A phenylalanine on a target loop sits at the heart of this site, with greasy side chains nearby and acidic ones beyond. The target is a HicB-like antitoxin domain protein from Alphaproteobacteria, and the binder is a nanobody. Every structure and binding effect here is predicted by computation, and none is measured.

Target: MDKETRRYVAVIMKEPDAPYLATVPDLGAMFTLGDTAEEAKANLPDAIETYLDGMGTDGRSLPEPRSRKAVLAHIEEPVVEDYVIEIDVAPETEPSLTNRNSFRR

Starting nanobody: QVQLVESGGGLVQPGGSLRLSCAASGSIDNLNIVGWYRQAPGEQRESVASMTNDGTILYADSVKGRFTISRDNAKNTVALQMNSLKPEDTAVYYCHAYSMEYGSFSSYWGQGTQVTVSS

Predicted starting complex, target first:
């Protein structure tokens, strides 16, 4: 119970005559760019790590992942690839849920 | 909702320079990717330059070394400095942005500004 893995859908989008875009819609407002799908995809792990670092600093928790179908239903841009990323959630010395609830009032 | 308004277009001789500006009205904090596209008569609209929040920049090969995109978050503006202009750069230039809210993408376009490079 000390570790869980959440699976999020990542998408690669390509409009004609535009750069490739990569993002993880459920993790909010991060995008990476590339001249190729591989480049945009390769840039995504660093963007995800930056997002997770900001989350930890702000005390936010990981959002609930949506299904592939739900994620893709809200994207009007041409999706050329979707795939799964995995994020391990490891509670190091996080405040207990009791402490968090006590501070809520 | 965000509105984008371009300015700075005009008529210029080959080899000349122009600076396009795009002012955003509304919440620019949600603009995850900003950029410039252009469309010449009878052609498809094409990306010219794009920039992410974290400062990653891509240029079309045809403009590399001549065009520079920049962002001024304090003024809510995006600019395109265009140097060494060629007749082939003649087009309507559009400011564009992607934003994500509630797990959905929003795309915003300006109305366009004409750039004409003519001898």
């Amino acid at each position: 119970m000390d570790k869980e893995t959440r699976r999020y859908v990542a998408v690669i989008m390509k409009e004609p005559d535009a750069p490739y875009l990569a993002t993880v819609p459920d993790l909010g407002a991060m995008f990476t760019l590339g001249d190729t799908a591989e480049e945009a995809k390769a840039n995504l792990p660093d963007a995800i790590e930056t997002y997770l670092d900001g989350m930890g600093t702000d005390g936010r928790s990981l959002p609930e992942p949506r299904s592939r179908k739900a994620v893709l239903a809200h994207i009007e841009e041409p999706v050329v690839e979707d795939y799964v990323i995995e994020i391990d959630v490891a509670p190091e010395t996080e405040p207990s849920l009791t402490n968090r609830n006590s501070f809520r009032r | 909702q965000v509105q984008l308004v371009e300015s700075g277009g005009g008529l210029v001789q080959p080899g000349g320079s122009l600076r396009l500006s795009c002012a955003a009205s509304g919440s620019i904090d949600n603009l995850n990717i900003v950029g410039w596209y252009r469309q010449a008569p009878g052609e498809q609209r094409e990306s010219v330059a794009s920039m992410t929040n974290d400062g990653t920049i891509l240029y079309a090969d045809s403009v590399k070394g001549r065009f520079t995109i920049s962002r001024d978050n304090a003024k809510n503006t995006v600019a395109l400095q265009m140097n060494s202009l060629k007749p082939e750069d003649t087009a309507v230039y559009y400011c564009h942005a992607y934003s994500m809210e509630y797990g959905s993408f929003s795309s915003y376009w300006g109305q366009g500004t004409q750039v004409t490079v003519s001898s």

Numbering runs sequentially along each chain, with no antibody scheme, and all mutations are in the binder. At the start, its CDR1 and CDR3 surround that phenylalanine, the target's Phe31, while CDR2 covers the target's Leu33. This design is our first running best.

Can you tell me whether L58V/G103Q/S104P weakens or strengthens binding?

Result: Weaker, by prediction. The binder's Leu58 in CDR2 rests against the target's Pro19, Leu33 and Gly34, while CDR3's Gly103 only grazes the target and Ser104 makes no lasting contact. The mutant cannot be placed reliably, so we cannot assign blame.

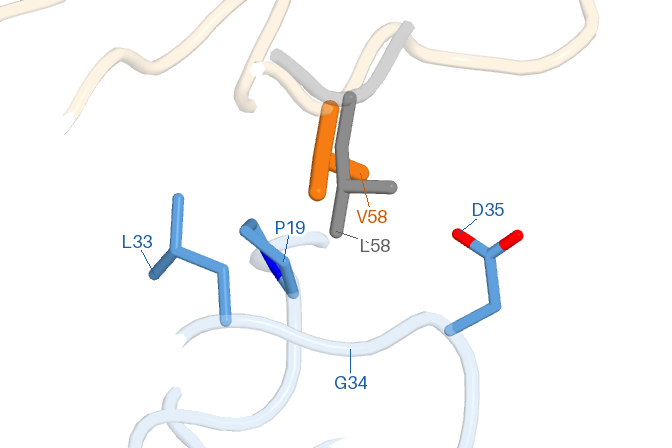
L58V beside the target's Pro19, Leu33, Gly34 and Asp35, with the old side chain gray, the new one orange and target residues blue. Only one of the repeated predictions is pictured each time, with dashes for its possible hydrogen bonds; the text goes by what most predictions agree on, which may be fewer bonds.

What does I33V/F105I do to the interaction?

Result: It is predicted to tighten it. Val33 in CDR1 keeps isoleucine's contacts with the target's Leu21 and Phe31. In CDR3, Ile105 gives up the target's Thr23 and Pro25, keeps Met13, Phe31 and Ile75, and adds a backbone hydrogen bond to His74. Smaller hydrophobic side chains may let the loops settle closer. Both mutations enter the running best.

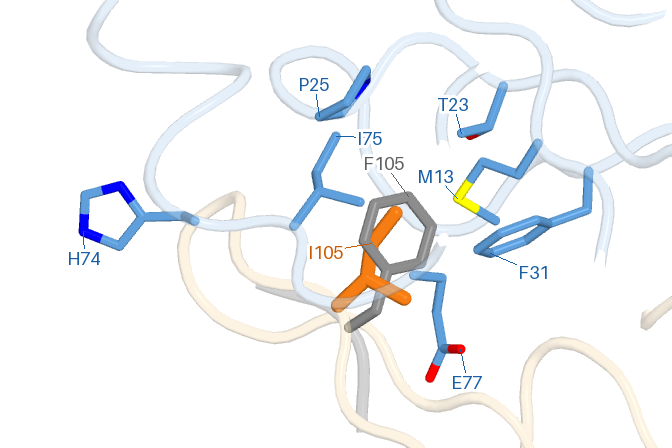
F105I among the target's Met13, Thr23, Pro25, Phe31, His74 and Ile75.

Is T52V expected to enhance or reduce affinity?

Result: Expected to do neither. Valine touches the target's Phe31 and Leu33 just as threonine does. The two are similar in shape, so the hydroxyl at this CDR2 position seems dispensable. The running best stands.

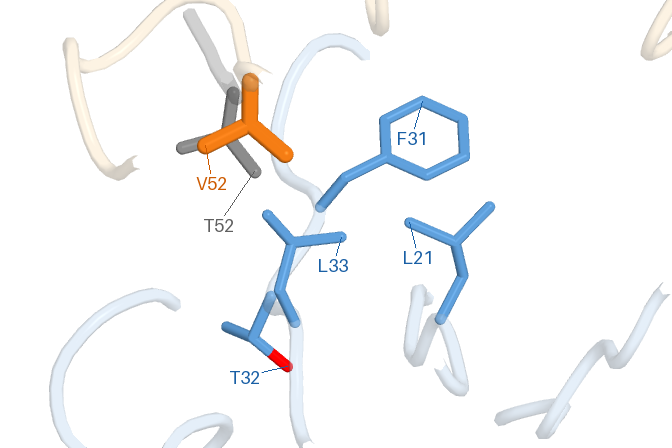
T52V near the target's Phe31 and Leu33.

Is N32F/T52I/S104K an improvement or a regression?

Result: Neither; it is predicted to perform on par. The binder's Phe32 adds the target's Ala29 to its Phe31 contact, Ile52 keeps threonine's partners, and Lys104 leans on the target's His74. Hydrogen bonds to the target's Glu76 also appear, but the binder's Met100 leaves Thr23. Extra contact need not mean a gain, and nothing is kept.

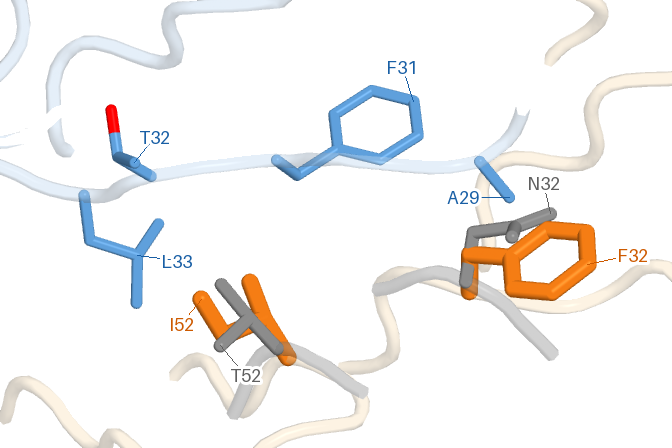
T52I and N32F beside the target's Ala29, Phe31 and Leu33.

How would you rate M100W: better, worse or equivalent?

Result: Equivalent, as modelled. Met100 in CDR3 lies across the target's Thr23, Pro25, Gly28 and Phe31. Tryptophan loses Thr23, reaches Ala29 and hydrogen-bonds to the Pro25 backbone, apparently an even trade. Methionine stays.

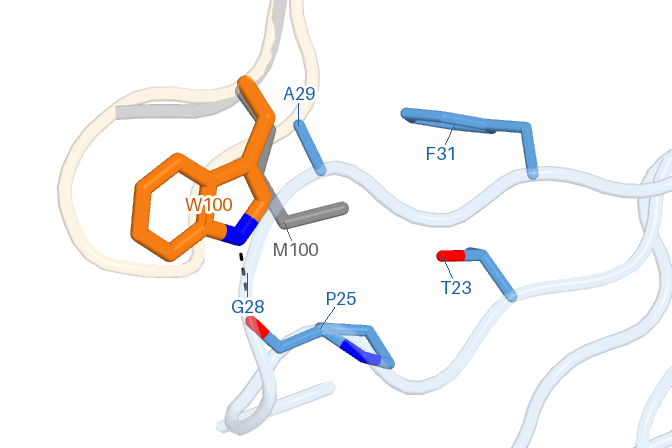
M100W against the target's Thr23, Pro25, Gly28, Ala29 and Phe31.

Does N32S/S104N/I105M make a weaker or a stronger binder?

Result: Neither, the prediction says. The binder's Ser32 adds the target's Ala29, and Asn104 still only brushes the target's His74. Met105 keeps the target's Met13 and Phe31 and reaches Glu77, but loses Ile75 and the His74 backbone bond. The exchanges seem to balance, and we keep none.

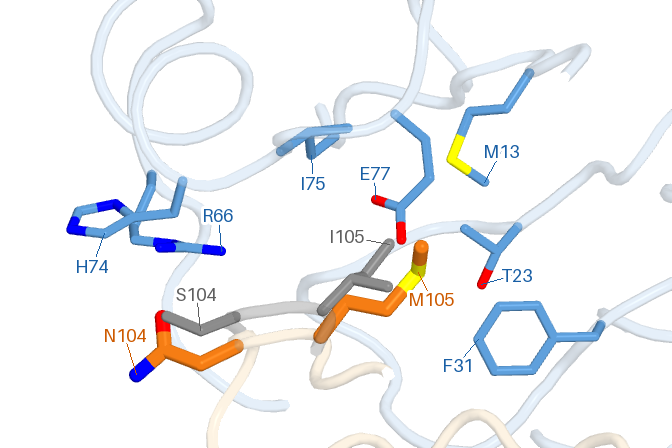
I105M and S104N near the target's Met13, Phe31, His74, Ile75 and Glu77.

What does S104P alone do to the interaction?

Result: It tightens the modelled interaction. Where serine skims the target's His74, proline sits against both His74 and Glu76, and the binder's Ile105 and Ser106 gain hydrogen bonds to Glu76. Proline restricts the backbone and may hold CDR3 in a shape that suits this stretch. It joins the running best, and evidently is not harmful in itself, despite its presence in the first mutant.

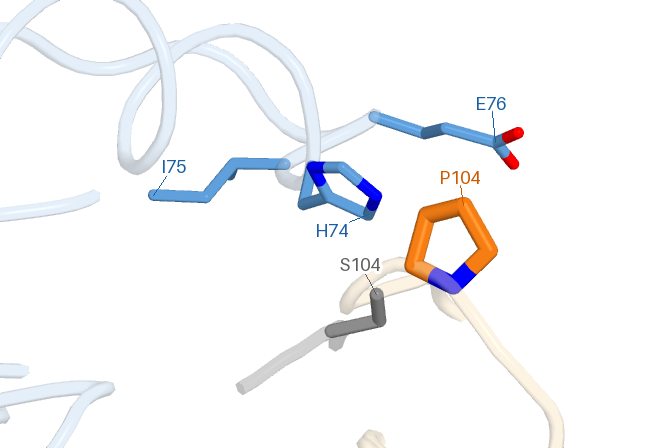
S104P beside the target's His74, Ile75 and Glu76.

With that proline in place, should M100W enhance or reduce affinity?

Result: It is expected to reduce it greatly. Tryptophan keeps the target's Gly28 and Phe31 but loses Pro25 and Ala29. The binder's Pro104 leaves the target's His74 and Glu76, and Ile105 loses its bond to His74. Perhaps a stiffer loop can no longer adjust around the bulky ring.

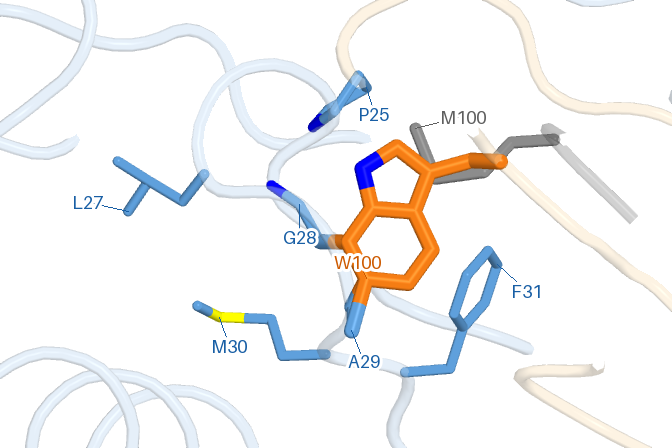
M100W beside the target's Pro25, Gly28, Ala29 and Phe31.

Is P104K/S107N a step forward or back from the running best?

Result: A predicted step back. Lys104 loses proline's hold on the target's His74 and Glu76. In CDR3, Ser107 hydrogen-bonds to the target's Glu15 and Glu77, whereas asparagine reaches only Glu77. Either loss could matter.

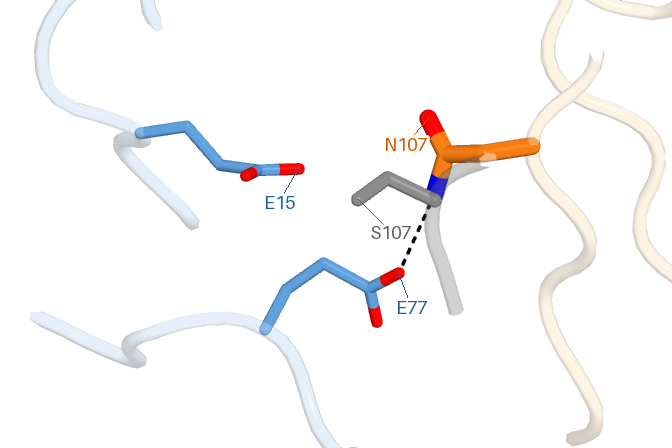
S107N with the target's Glu15 and Glu77.

Is S50N/L58V/S107D better, worse or equivalent?

Result: Worse, as computed. Asn50 in CDR2 trades the target's Leu33 for Pro19, and the shorter Val58 no longer reaches Asp35. Asp107 loses serine's bonds to the target's Glu15 and Glu77, plausibly because like charges repel. A new salt bridge from the binder's Lys64 to the target's Asp35 does not rescue the mutant.

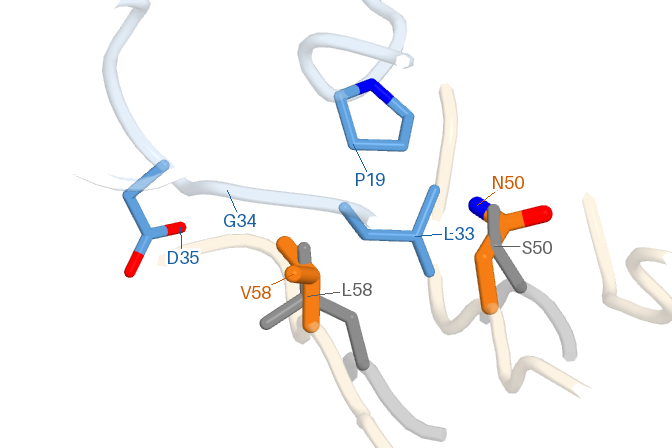
L58V and S50N near the target's Pro19, Leu33, Gly34 and Asp35.

Would you say N32T/S107P weakens or strengthens binding?

Result: It is predicted to weaken it. The binder's Thr32 touches the target's Ala29 as well as Phe31. Pro107 rests against the target's Glu77 but, lacking both a hydroxyl and a backbone NH, forfeits serine's hydrogen bonds. That is the likelier cost, though the mutations are not separated.

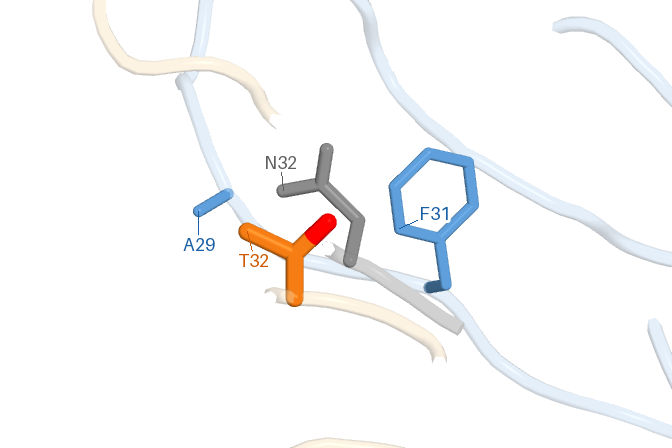
N32T beside the target's Ala29 and Phe31.

What does Y98K/M100D/S107N do to the interaction?

Result: It is predicted to loosen it severely. Beforehand, Tyr98 in CDR3 touches the target's Glu15, Leu21 and Glu77, Met100 covers the patch around Phe31, and Ser107 bonds to both glutamates. No dependable pose emerges for the mutant. Putting a charged aspartate on that greasy patch is a reasonable suspect, but unproven.

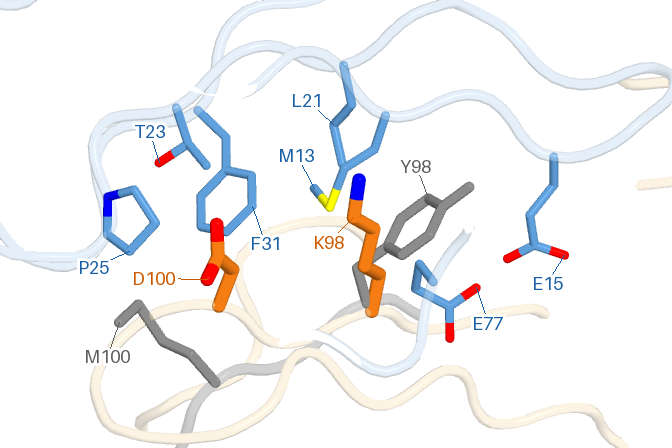
Y98K and M100D laid onto the earlier design's pose, near the target's Glu15, Leu21, Pro25, Phe31 and Glu77.

Do you expect T52V/I57T/Y98K to raise or lower affinity?

Result: It is expected to raise it. Lys98 forms salt bridges with the target's Glu15 and Glu77 while still lying against Leu21, so both its charge and its hydrocarbon stem find partners. Val52 keeps threonine's contacts, and Thr57 in CDR2 merely grazes the target's Leu33. Lysine is the probable contributor, although it is not isolated, and the binder's Pro104 and Ile105 lose their hold on the target's His74. All three mutations enter the running best.

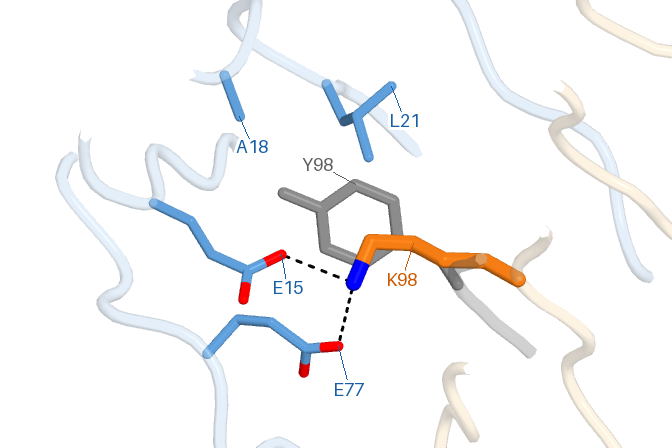
Y98K among the target's Glu15, Ala18, Leu21 and Glu77.

Is I105V an improvement or a regression?

Result: A predicted regression. Isoleucine reaches the target's Met13 and Phe31, whereas valine touches only Glu77. One carbon shorter, it seems unable to fill this hydrophobic spot.

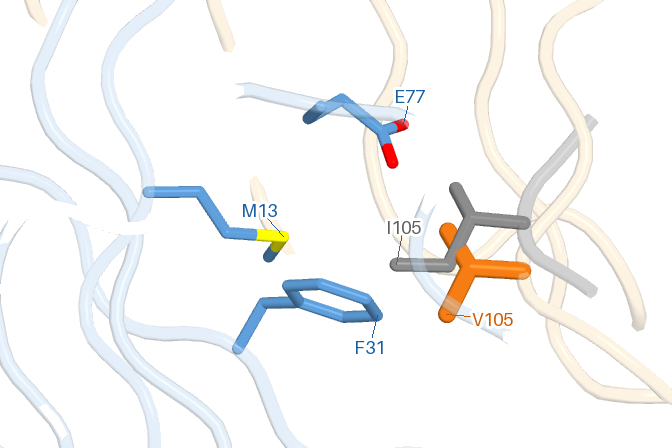
I105V near the target's Met13, Phe31 and Glu77.

On this running best, is M100W better, worse or equivalent?

Result: Far worse, by prediction. Tryptophan retains methionine's contacts with the target's Pro25 and Phe31 and adds Gly28, so the contacts do not explain the drop.

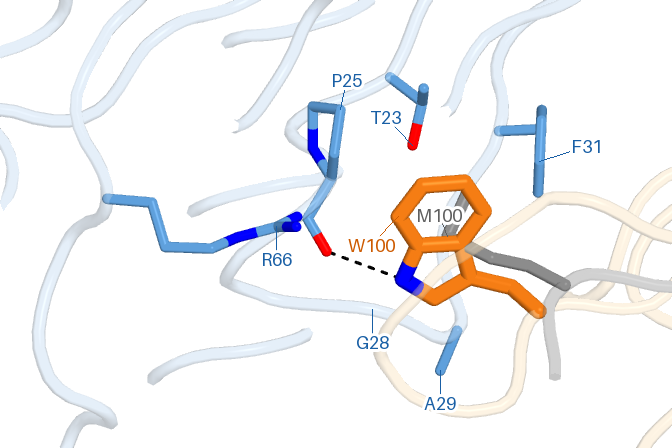
M100W near the target's Pro25, Gly28 and Phe31.

Does V33I make the binder weaker or stronger?

Result: Weaker, as modelled. Both side chains touch the target's Leu21 and Phe31, so the contacts offer no reason. Isoleucine's extra carbon may crowd the site, which would suggest that valine contributed to the earlier I33V/F105I gain.

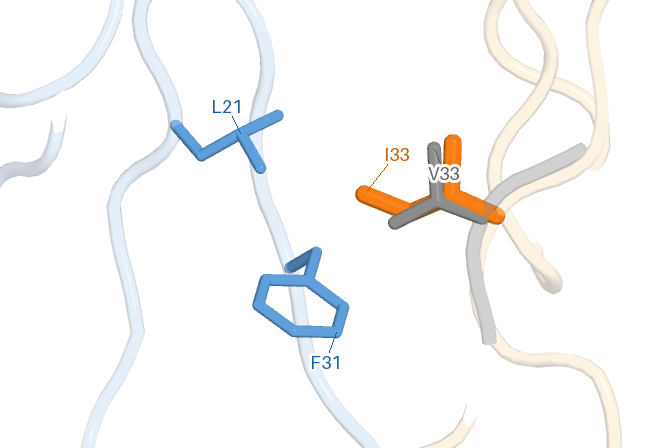
V33I against the target's Leu21 and Phe31.

What does Y102E/S107N do to the interaction?

Result: It is predicted to tighten it. Position 102 in CDR3 has no lasting target contact either way. Ser107 has lost its partners in this background, and asparagine restores a hydrogen bond to the target's Glu77. In the framework, Tyr37 now touches the target's Asp17 and Arg45 forms a salt bridge with it. The credit cannot be divided, and both mutations are carried forward.

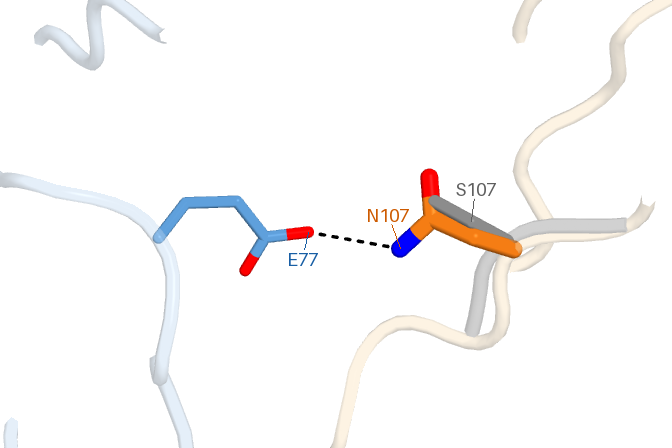
S107N beside the target's Glu77.

Is M100W now expected to enhance or reduce affinity?

Result: Expected to reduce it sharply. Methionine spans the target's Thr23, Pro25, Ala29 and Phe31, while the tryptophan mutant has no trustworthy placement. A flexible side chain may follow this surface more easily once the loop contains Pro104.

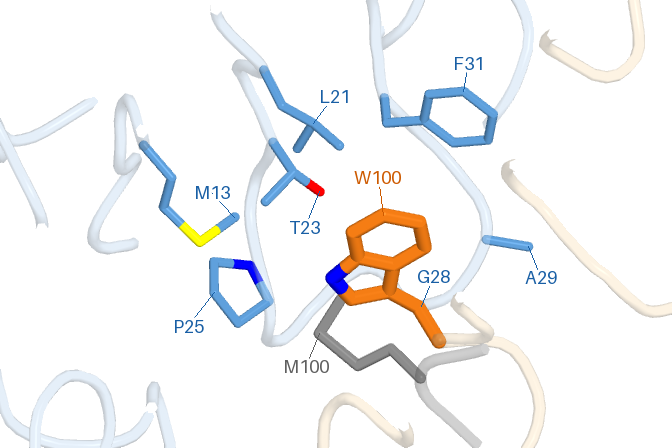
M100W among the target's Thr23, Pro25, Gly28, Ala29 and Phe31.

Is M100W/S106G an advance on the running best or a setback?

Result: A large predicted setback. Tryptophan keeps the target's Pro25 and Phe31 and reaches Ile75, but loses Thr23 and Ala29, and the binder's Tyr37 and Arg45 release the target's Asp17. Neither serine nor glycine at 106 holds the target, and any flexibility glycine adds fails to compensate.

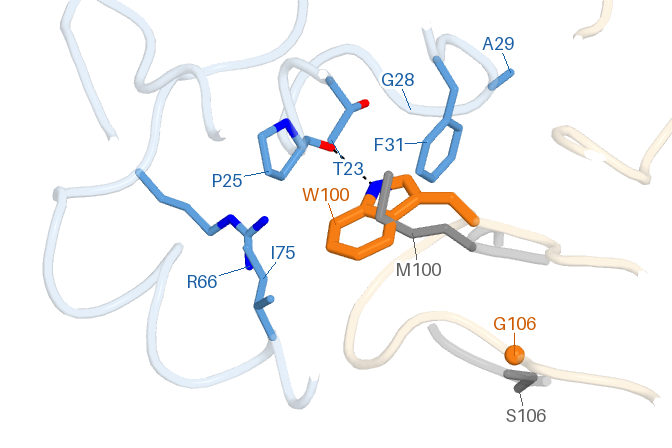
M100W and S106G near the target's Thr23, Pro25, Ala29, Phe31 and Ile75.

The overall best therefore carries I33V/T52V/I57T/Y98K/Y102E/S104P/F105I/S107N. It is predicted to bind far better than the start, with a confidently modelled interface.

Final nanobody: QVQLVESGGGLVQPGGSLRLSCAASGSIDNLNVVGWYRQAPGEQRESVASMVNDGTTLYADSVKGRFTISRDNAKNTVALQMNSLKPEDTAVYYCHAKSMEEGPISNYWGQGTQVTVSS

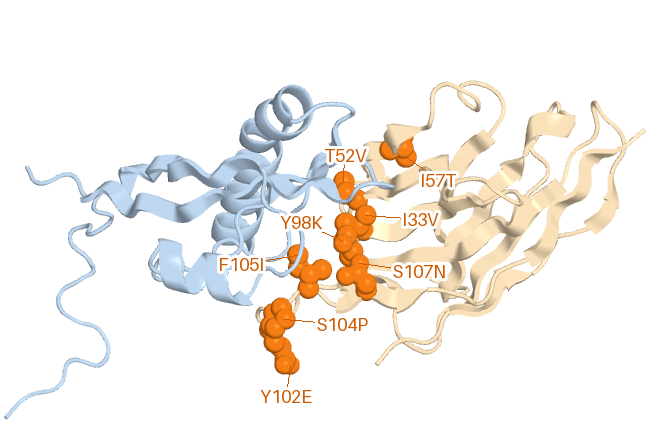
The final complex, with the target pale blue, the binder pale orange and side chains that differ from the start as orange spheres.

So what does this target want? Around its Phe31, the predictions favor hydrophobic side chains of the right size: valine at binder position 33, methionine at 100 and isoleucine at 105. Position 52 accepts threonine or valine, and Leu58 is worth keeping over the target's Pro19 and Leu33. Proline at 104 is favored, perhaps for shaping CDR3.

At the acidic edges, the favored design offers Lys98 to the target's Glu15 and Glu77, a hydrogen-bond donor at 107 to Glu77, and Arg45 to Asp17. The predictions argue against isoleucine at 33, valine at 105 and, most strongly, tryptophan at 100 alongside Pro104. Aspartate at 100 or 107 and proline at 107 also look unwise, though they appear only together with other mutations.